# Designing a minibinder for holo-[acyl-carrier-protein] synthase

The target is holo-[acyl-carrier-protein] synthase from Candidatus Calescamantes bacterium.

Target sequence: MMVKGVGIDIIRISRVEKVYSTHGERFLKRVFSDEEIRYILRSEAKFLERVASTFSAKEAVFKTIGMKRPIIFREIEIIRKPFPSVRIYGHTKDEALRKGIHQIFVSISHDGDLCITIAIAVG

Starting binder: GDFDFDGAQFSDEFVEDLAKDIRKVLEILESGPPTPKKREIIRQYRELLRKLEKVEDSPDDPEKRKKFEKEFLKHFLKLSKQGRDEDDKD

Co-folded model of the target and the binder:
Amino acid sequence: MMVKGVGIDIIRISRVEKVYSTHGERFLKRVFSDEEIRYILRSEAKFLERVASTFSAKEAVFKTIGMKRPIIFREIEIIRKPFPSVRIYGHTKDEALRKGIHQIFVSISHDGDLCITIAIAVG
Amino acid sequence: GDFDFDGAQFSDEFVEDLAKDIRKVLEILESGPPTPKKREIIRQYRELLRKLEKVEDSPDDPEKRKKFEKEFLKHFLKLSKQGRDEDDKD
């Protein structure tokens, strides 16, 4: 088992709020799977931090793979139960496998306005 | 099945890049007012960095380097599992 890549993303929840206020539900549907939206909507009080932390995690995961932008966000799914984990689909999965990546781990942290994700890809 | 860290090997580029990125995260966290929650996150990231620096400082001892790589990954995976979402509690 070898480490194949690392990705770190830091985002401010207030920046995500601005994107959401501009684009509304179109942003959510473009970026998140149905399962992710169910997680995000489970708490009205934590809506924006869940949007931000999930978006940040996708960015961090993308960076571990080292493929060219644009990101196909719906191909990187962040699963929350029993702990944060990653599923990858489609072209993004094909590229990860081509690079020898078989599993990606994430550590998601949040404090105040900051969401921080570290992702490590192994294979 | 459980993740097996035996045979883990970090490239020098991986170690250097990750250490640089963790230092950037710490710089951002440390620039604001301290809170108990922020202090704990800083402690966790400093511990990750410290373990990674042990890898960085072991270029000529393959057994020592493998030991520190395993310690880093175990710590990171523990933090990954602690990311169980307290946000899921109502």

Every structure and every effect on binding described here is computationally predicted, not measured.

## F to E at position 76

Should F to E at position 76 be avoided?

Yes, predicted binding drops, and the starting design remains the current lead. In the binder's third helix, F76 rests against target F105, V106, S107, I118 and I120. With E76, the binder cannot be placed reliably, probably because a charge suits this largely hydrophobic patch poorly.

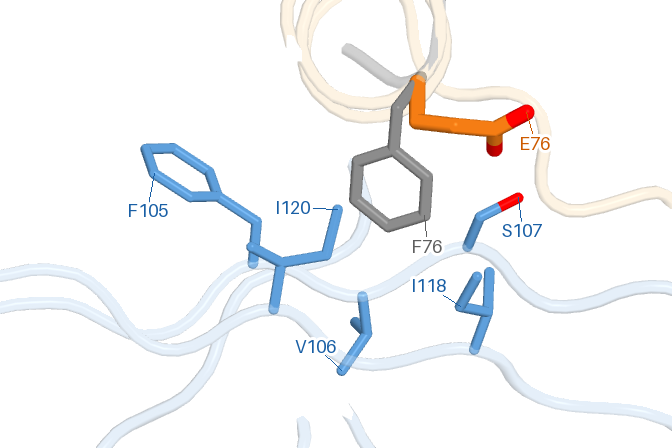
F to E at position 76, with the old side chain gray, the new one orange, and target F105, V106, S107, I118 and I120 blue. Only one of the repeated predictions is pictured each time, with dashes for its possible hydrogen bonds; the description keeps to bonds found in a majority of the models.

## K to P at position 37

How does K to P at position 37 affect recognition of the target?

Predicted recognition suffers, so the mutation is dropped. Binder K37, in the second helix, lies against target D111, whereas the variant has no dependable binding pose. Proline may both remove that contact and distort the helix.

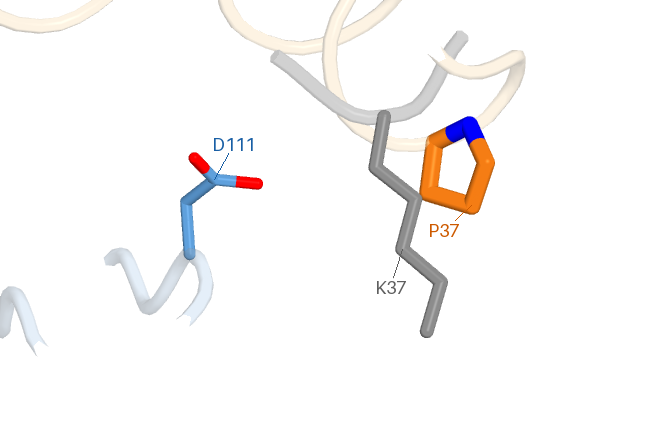
K to P at position 37, beside target D111.

## F to R at position 76

Is the variant with F to R at position 76 better, worse or the same as the current lead?

Worse, by prediction, so F76 stays. The binder's placement again becomes uncertain. Since both charges do poorly, the target patch around F105 and I118 seems to need a nonpolar partner.

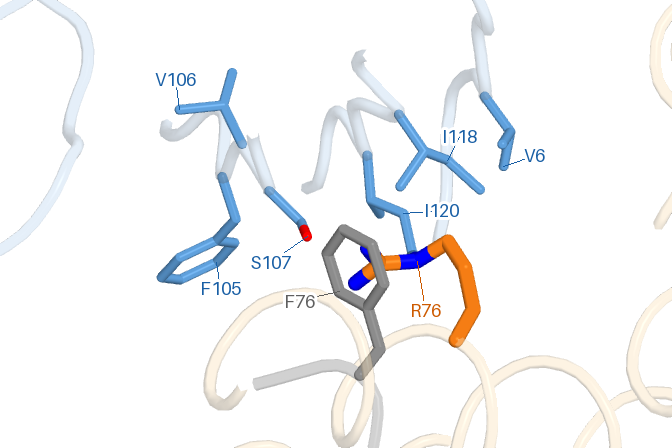
F to R at position 76, among target V6, F105, V106, S107, I118 and I120.

## G to N at position 7

Is G to N at position 7 a mutation to avoid?

No, it boosts predicted binding and gives a new lead. Binder G7, in a loop, only grazes target M1, and N7 grazes M1 and M2. Elsewhere, binder F14 gains contact with target G5, binder I41 meets target S109, and binder D85 forms a salt bridge with target K46. The benefit may therefore be indirect.

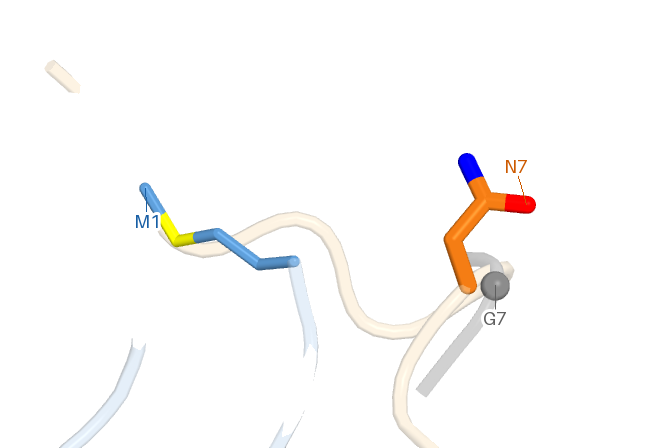
G to N at position 7, near target M1.

## L to S at position 18

What does L to S at position 18 do to recognition?

Modelled recognition suffers, and L18 is retained. From the binder's first helix, it presses against target V6 and I8. With S18 no convincing pose emerges, plausibly because a small polar side chain cannot cover these hydrophobic strand residues.

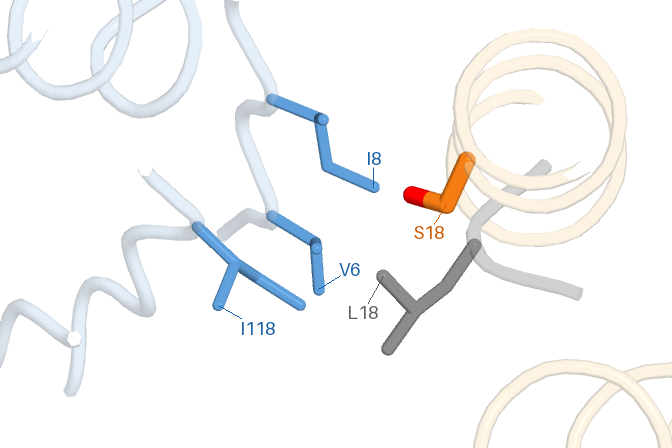
L to S at position 18, with target V6, I8 and I118.

## N to R at position 7

Does N to R at position 7 make the current lead better, worse or no different?

The prediction is worse, so N7 stays. Its light contact with target M1 and M2 gives way to an uncertain placement of the binder. Such faint contacts do not explain the loss.

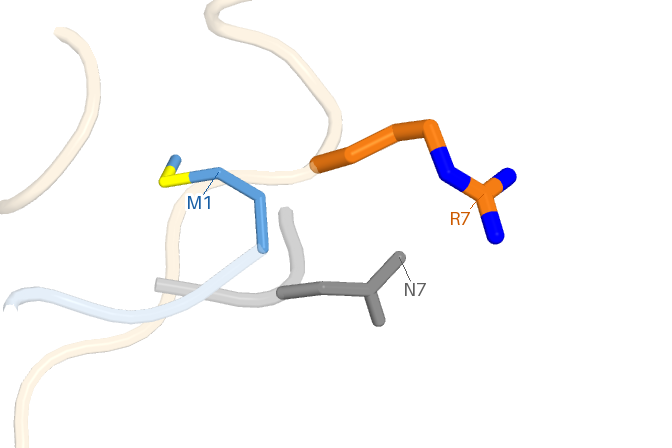
N to R at position 7, near target M1.

## R to Q at position 84

Should a designer avoid R to Q at position 84?

No, computed binding improves, and this variant becomes the current lead. Binder R84, in the third helix, only skims the target loop at P82, F83 and P84. Q84 hydrogen-bonds to the P82 backbone and leans on F83, while binder S80 regains contact with target S107. The shorter, neutral side chain may fit well enough to offset binder D87 parting from target K46 and binder D88 losing its salt bridge to target R42.

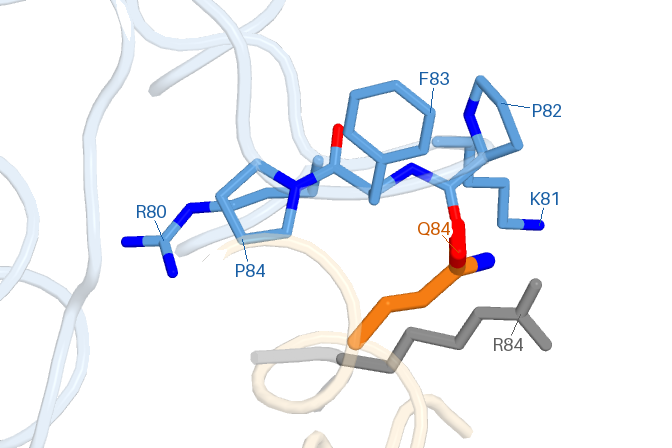
R to Q at position 84, beside target R80 through P84.

## D to N at position 88 and D to E at position 90

How do D to N at position 88 and D to E at position 90 together affect recognition?

Recognition is expected to suffer, so neither is kept. Neither original residue contacts the target consistently. Binder N88 now brushes target K81 and P82, and binder E90 forms salt bridges with target K46 and R50. These gains do not explain the decline, and neither mutation can be blamed alone.

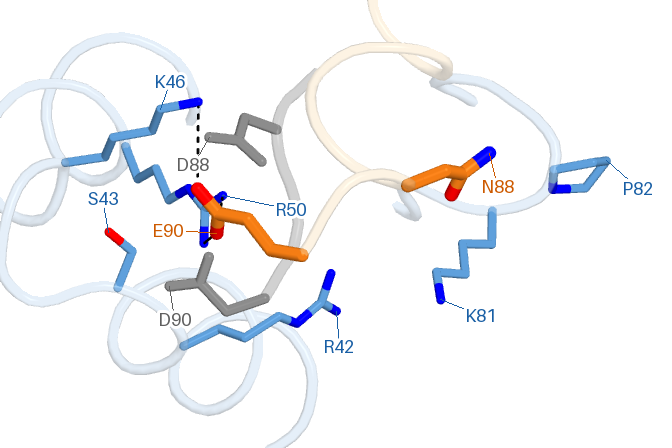
D to N at position 88 and D to E at position 90, with target R42, S43, K46, R50, K81 and P82.

## L to H at position 77

Is L to H at position 77 better, worse or the same for binding?

Far worse in the prediction, leaving the current lead unchanged. Binder L77, in the third helix, sits against target F105, and the variant finds no reliable pose. The more polar histidine may replace that hydrophobic contact poorly in this particular sequence.

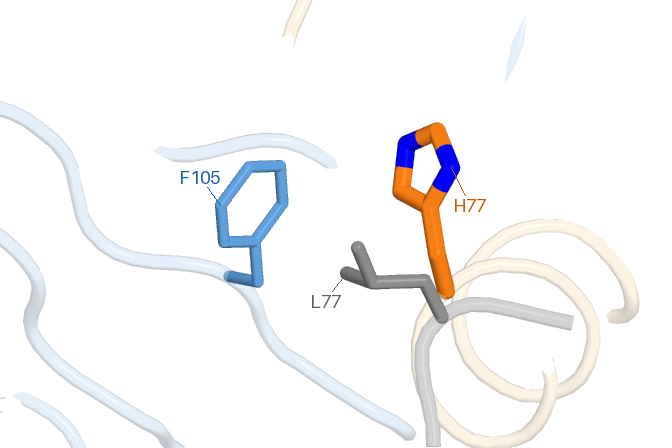
L to H at position 77, beside target F105.

## D to E at position 88

Should D to E at position 88 be avoided?

Not necessarily; it is predicted to be about neutral, though it is not carried forward. Neither side chain holds a lasting target contact from the end of the binder's third helix, so the extra length probably matters little.

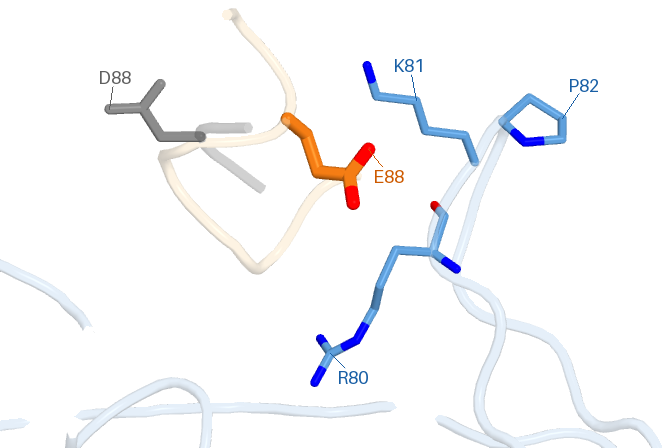
D to E at position 88, with the old binder overlaid on the new pose near target R80, K81 and P82.

## L to F at position 77

What happens to recognition with L to F at position 77?

Predicted recognition suffers, and L77 stays. Binder F77 still meets target F105, but binder F14 loses target K4 and G5, and binder L18 loses target I8. The bulkier ring may shift the binder and loosen its first helix from the target.

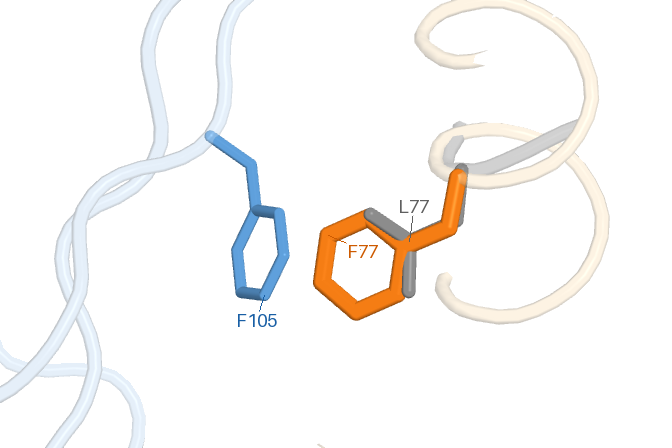
L to F at position 77, beside target F105.

## I to V at position 28

How does the variant with I to V at position 28 compare with the current lead?

It is modelled as worse and set aside. Binder I28, in the first helix, lightly touches target I10, R12 and L114, while V28 settles against L114 alone. Binder D87 also gains a salt bridge to target K46. Shorter reach might matter, but the contacts give no clear explanation.

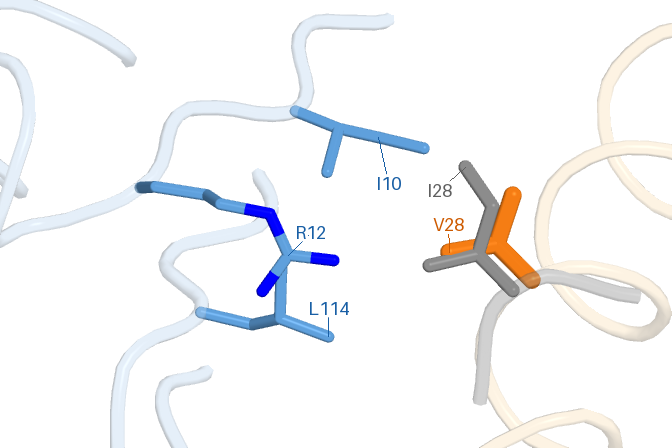
I to V at position 28, with target I10, R12 and L114.

## K to Y at position 89

Is there reason to avoid K to Y at position 89?

Not necessarily; predicted binding is about the same, and the current lead stands. Neither residue engages the target steadily from the binder's tail. Binder Q9 loses contact with target M2, at no apparent cost.

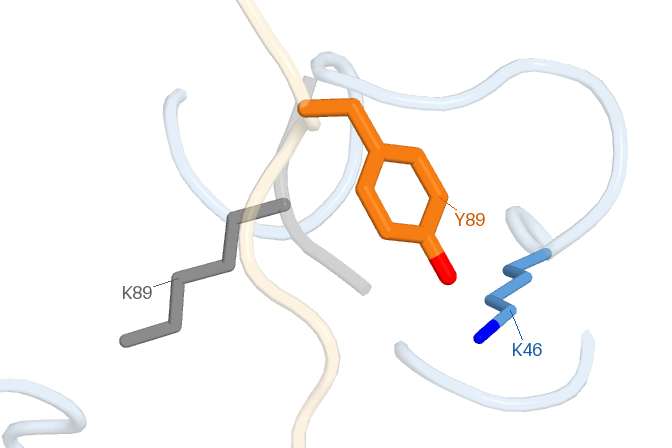
K to Y at position 89, with the old binder overlaid on the new pose near target K46.

## V to A at position 25

How does V to A at position 25 change recognition?

Predicted recognition improves, and the variant takes the lead. Binder V25, in the first helix, nestles against target I8, I10 and I116, whereas A25 only grazes I10. Binder Q9 and L18 also lose target M2 and I8, respectively. These losses leave the improvement unexplained.

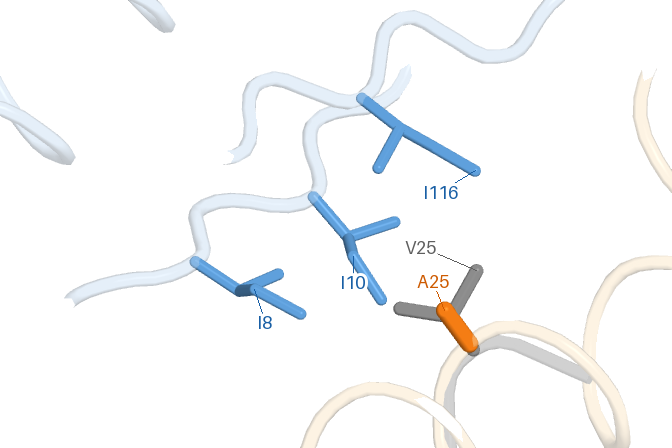
V to A at position 25, with target I8, I10 and I116.

## A to V at position 8

Is the variant with A to V at position 8 better, worse or the same?

Better, by prediction, so it becomes the current lead. In the binder's opening loop, A8 brushes target M1, and V8 brushes V3 as well. Binder S80 gains a hydrogen bond to the backbone of target V106, while binder D85 loses its salt bridge to target K46. Added nonpolar surface or the new hydrogen bond may help.

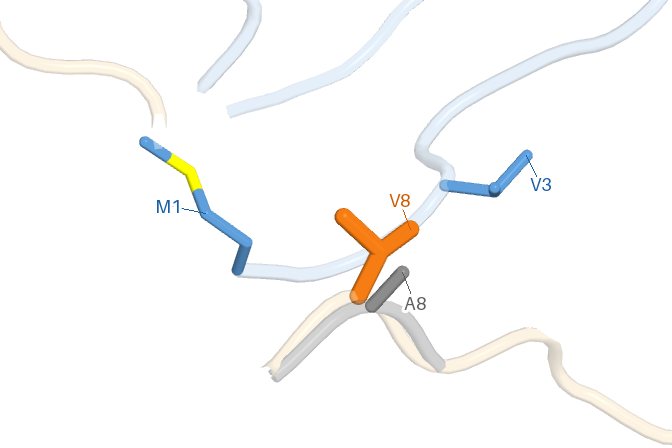
A to V at position 8, near target M1 and V3.

## K to R at position 37 and L to H at position 77

Should the combination of K to R at position 37 and L to H at position 77 be avoided?

No, it boosts modelled binding, and both mutations are kept. Binder K37 hydrogen-bonds to the backbone of target H110, whereas R37 lies against target D111. Binder H77 meets target F83 instead of F105. Binder N7 also gains a backbone hydrogen bond with target M1, and binder A25 and L79 reach target I116 and S107, respectively.

H77 alone does far worse in an earlier lead, so its effect seems to depend on context. Binder positions 8 and 25 have also changed since then, and neither new mutation can take sole credit.

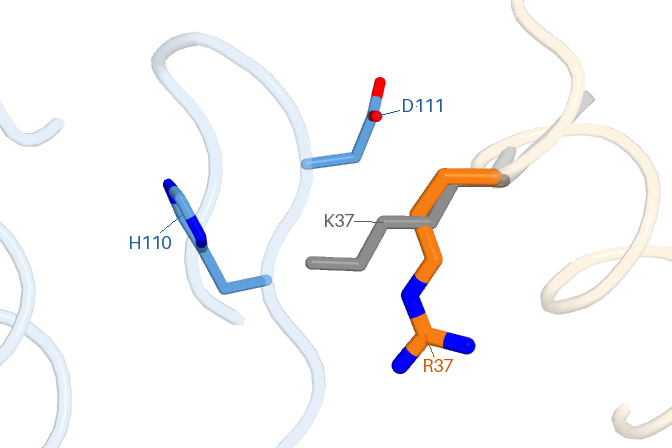
K to R at position 37, beside target H110 and D111.

## D to L at position 21

What effect does D to L at position 21 have on recognition?

Computed recognition suffers, so D21 stays. From the binder's first helix, D21 touches target I8, while L21 covers target V6, G7 and I8. However, binder Y45 loses its hydrogen bond to target S109, which may signal an unfavorable shift in the binder's seating.

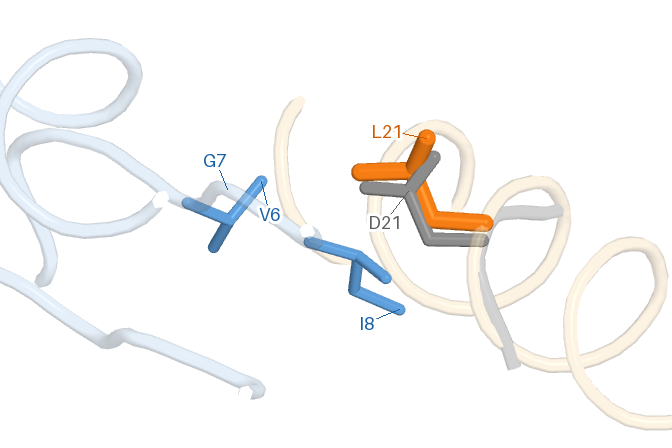
D to L at position 21, with target V6, G7 and I8.

## Y to H at position 45

Does Y to H at position 45 leave binding better, worse or the same?

Predicted binding is better, and the mutation is kept. Binder Y45, in the second helix, hydrogen-bonds to target S109 and touches I116 and I118; H45 keeps only I116. Binder L18, A25 and I28 lose target I120, I116 and L114, respectively. In exchange, binder R37 hydrogen-bonds to the backbone of target H110, and binder K38 forms salt bridges with target D111 and D113. The smaller ring may let the helix approach this acidic loop.

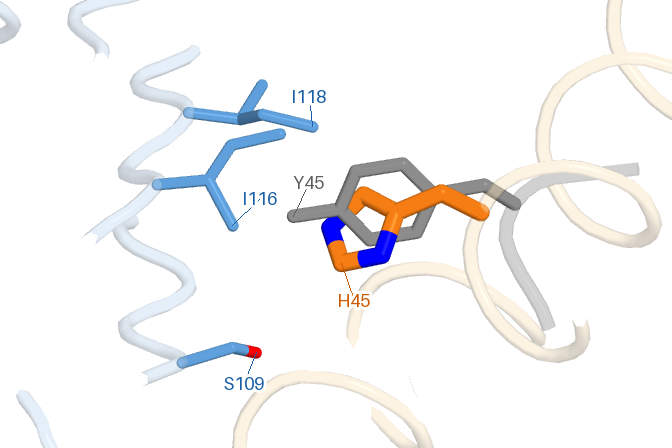
Y to H at position 45, with target S109, I116 and I118.

## What the target wants from a binder

The best design overall is: GDFDFDNVQFSDEFVEDLAKDIRKALEILESGPPTPRKREIIRQHRELLRKLEKVEDSPDDPEKRKKFEKEFLKHFHKLSKQGQDEDDKD

It carries N7, V8, A25, R37, H45, H77 and Q84. It is predicted to bind far better than the starting design, with a confidently modelled interface.

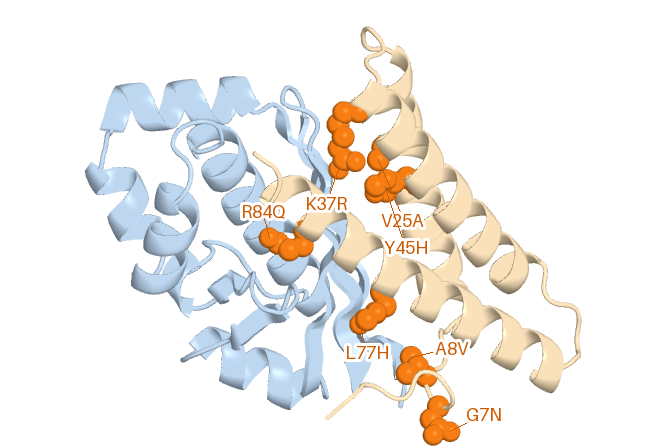
The final complex, with the target pale blue, the binder pale orange and side chains that differ from the start as orange spheres.

The predictions favor hydrophobic cover for the target's strands: binder F76 on target F105, I118 and I120, and binder F14 and L18 around target V6. At the edge, binder N7 and Q9 form backbone hydrogen bonds with the target's first residues, and binder V8 rests on target M1.

Around this core, they favor polar partners. Basic binder R37 and K38 face the target's acidic D111 loop, with compact H45 nearby. Neutral binder Q84 ends up hydrogen-bonded to target Y39 and R80, while acidic binder D87 and D88 pair with the target's basic R50, R80 and K81.

In the binder, the predictions disfavor charge at 76, serine at 18, proline at 37, arginine at 7, leucine at 21, valine at 28 and phenylalanine at 77. Histidine at 77 is supported only alongside the other retained mutations. More contact is not always favored: smaller side chains at 25 and 45 improve predicted binding, while the tail variant with added salt bridges weakens it.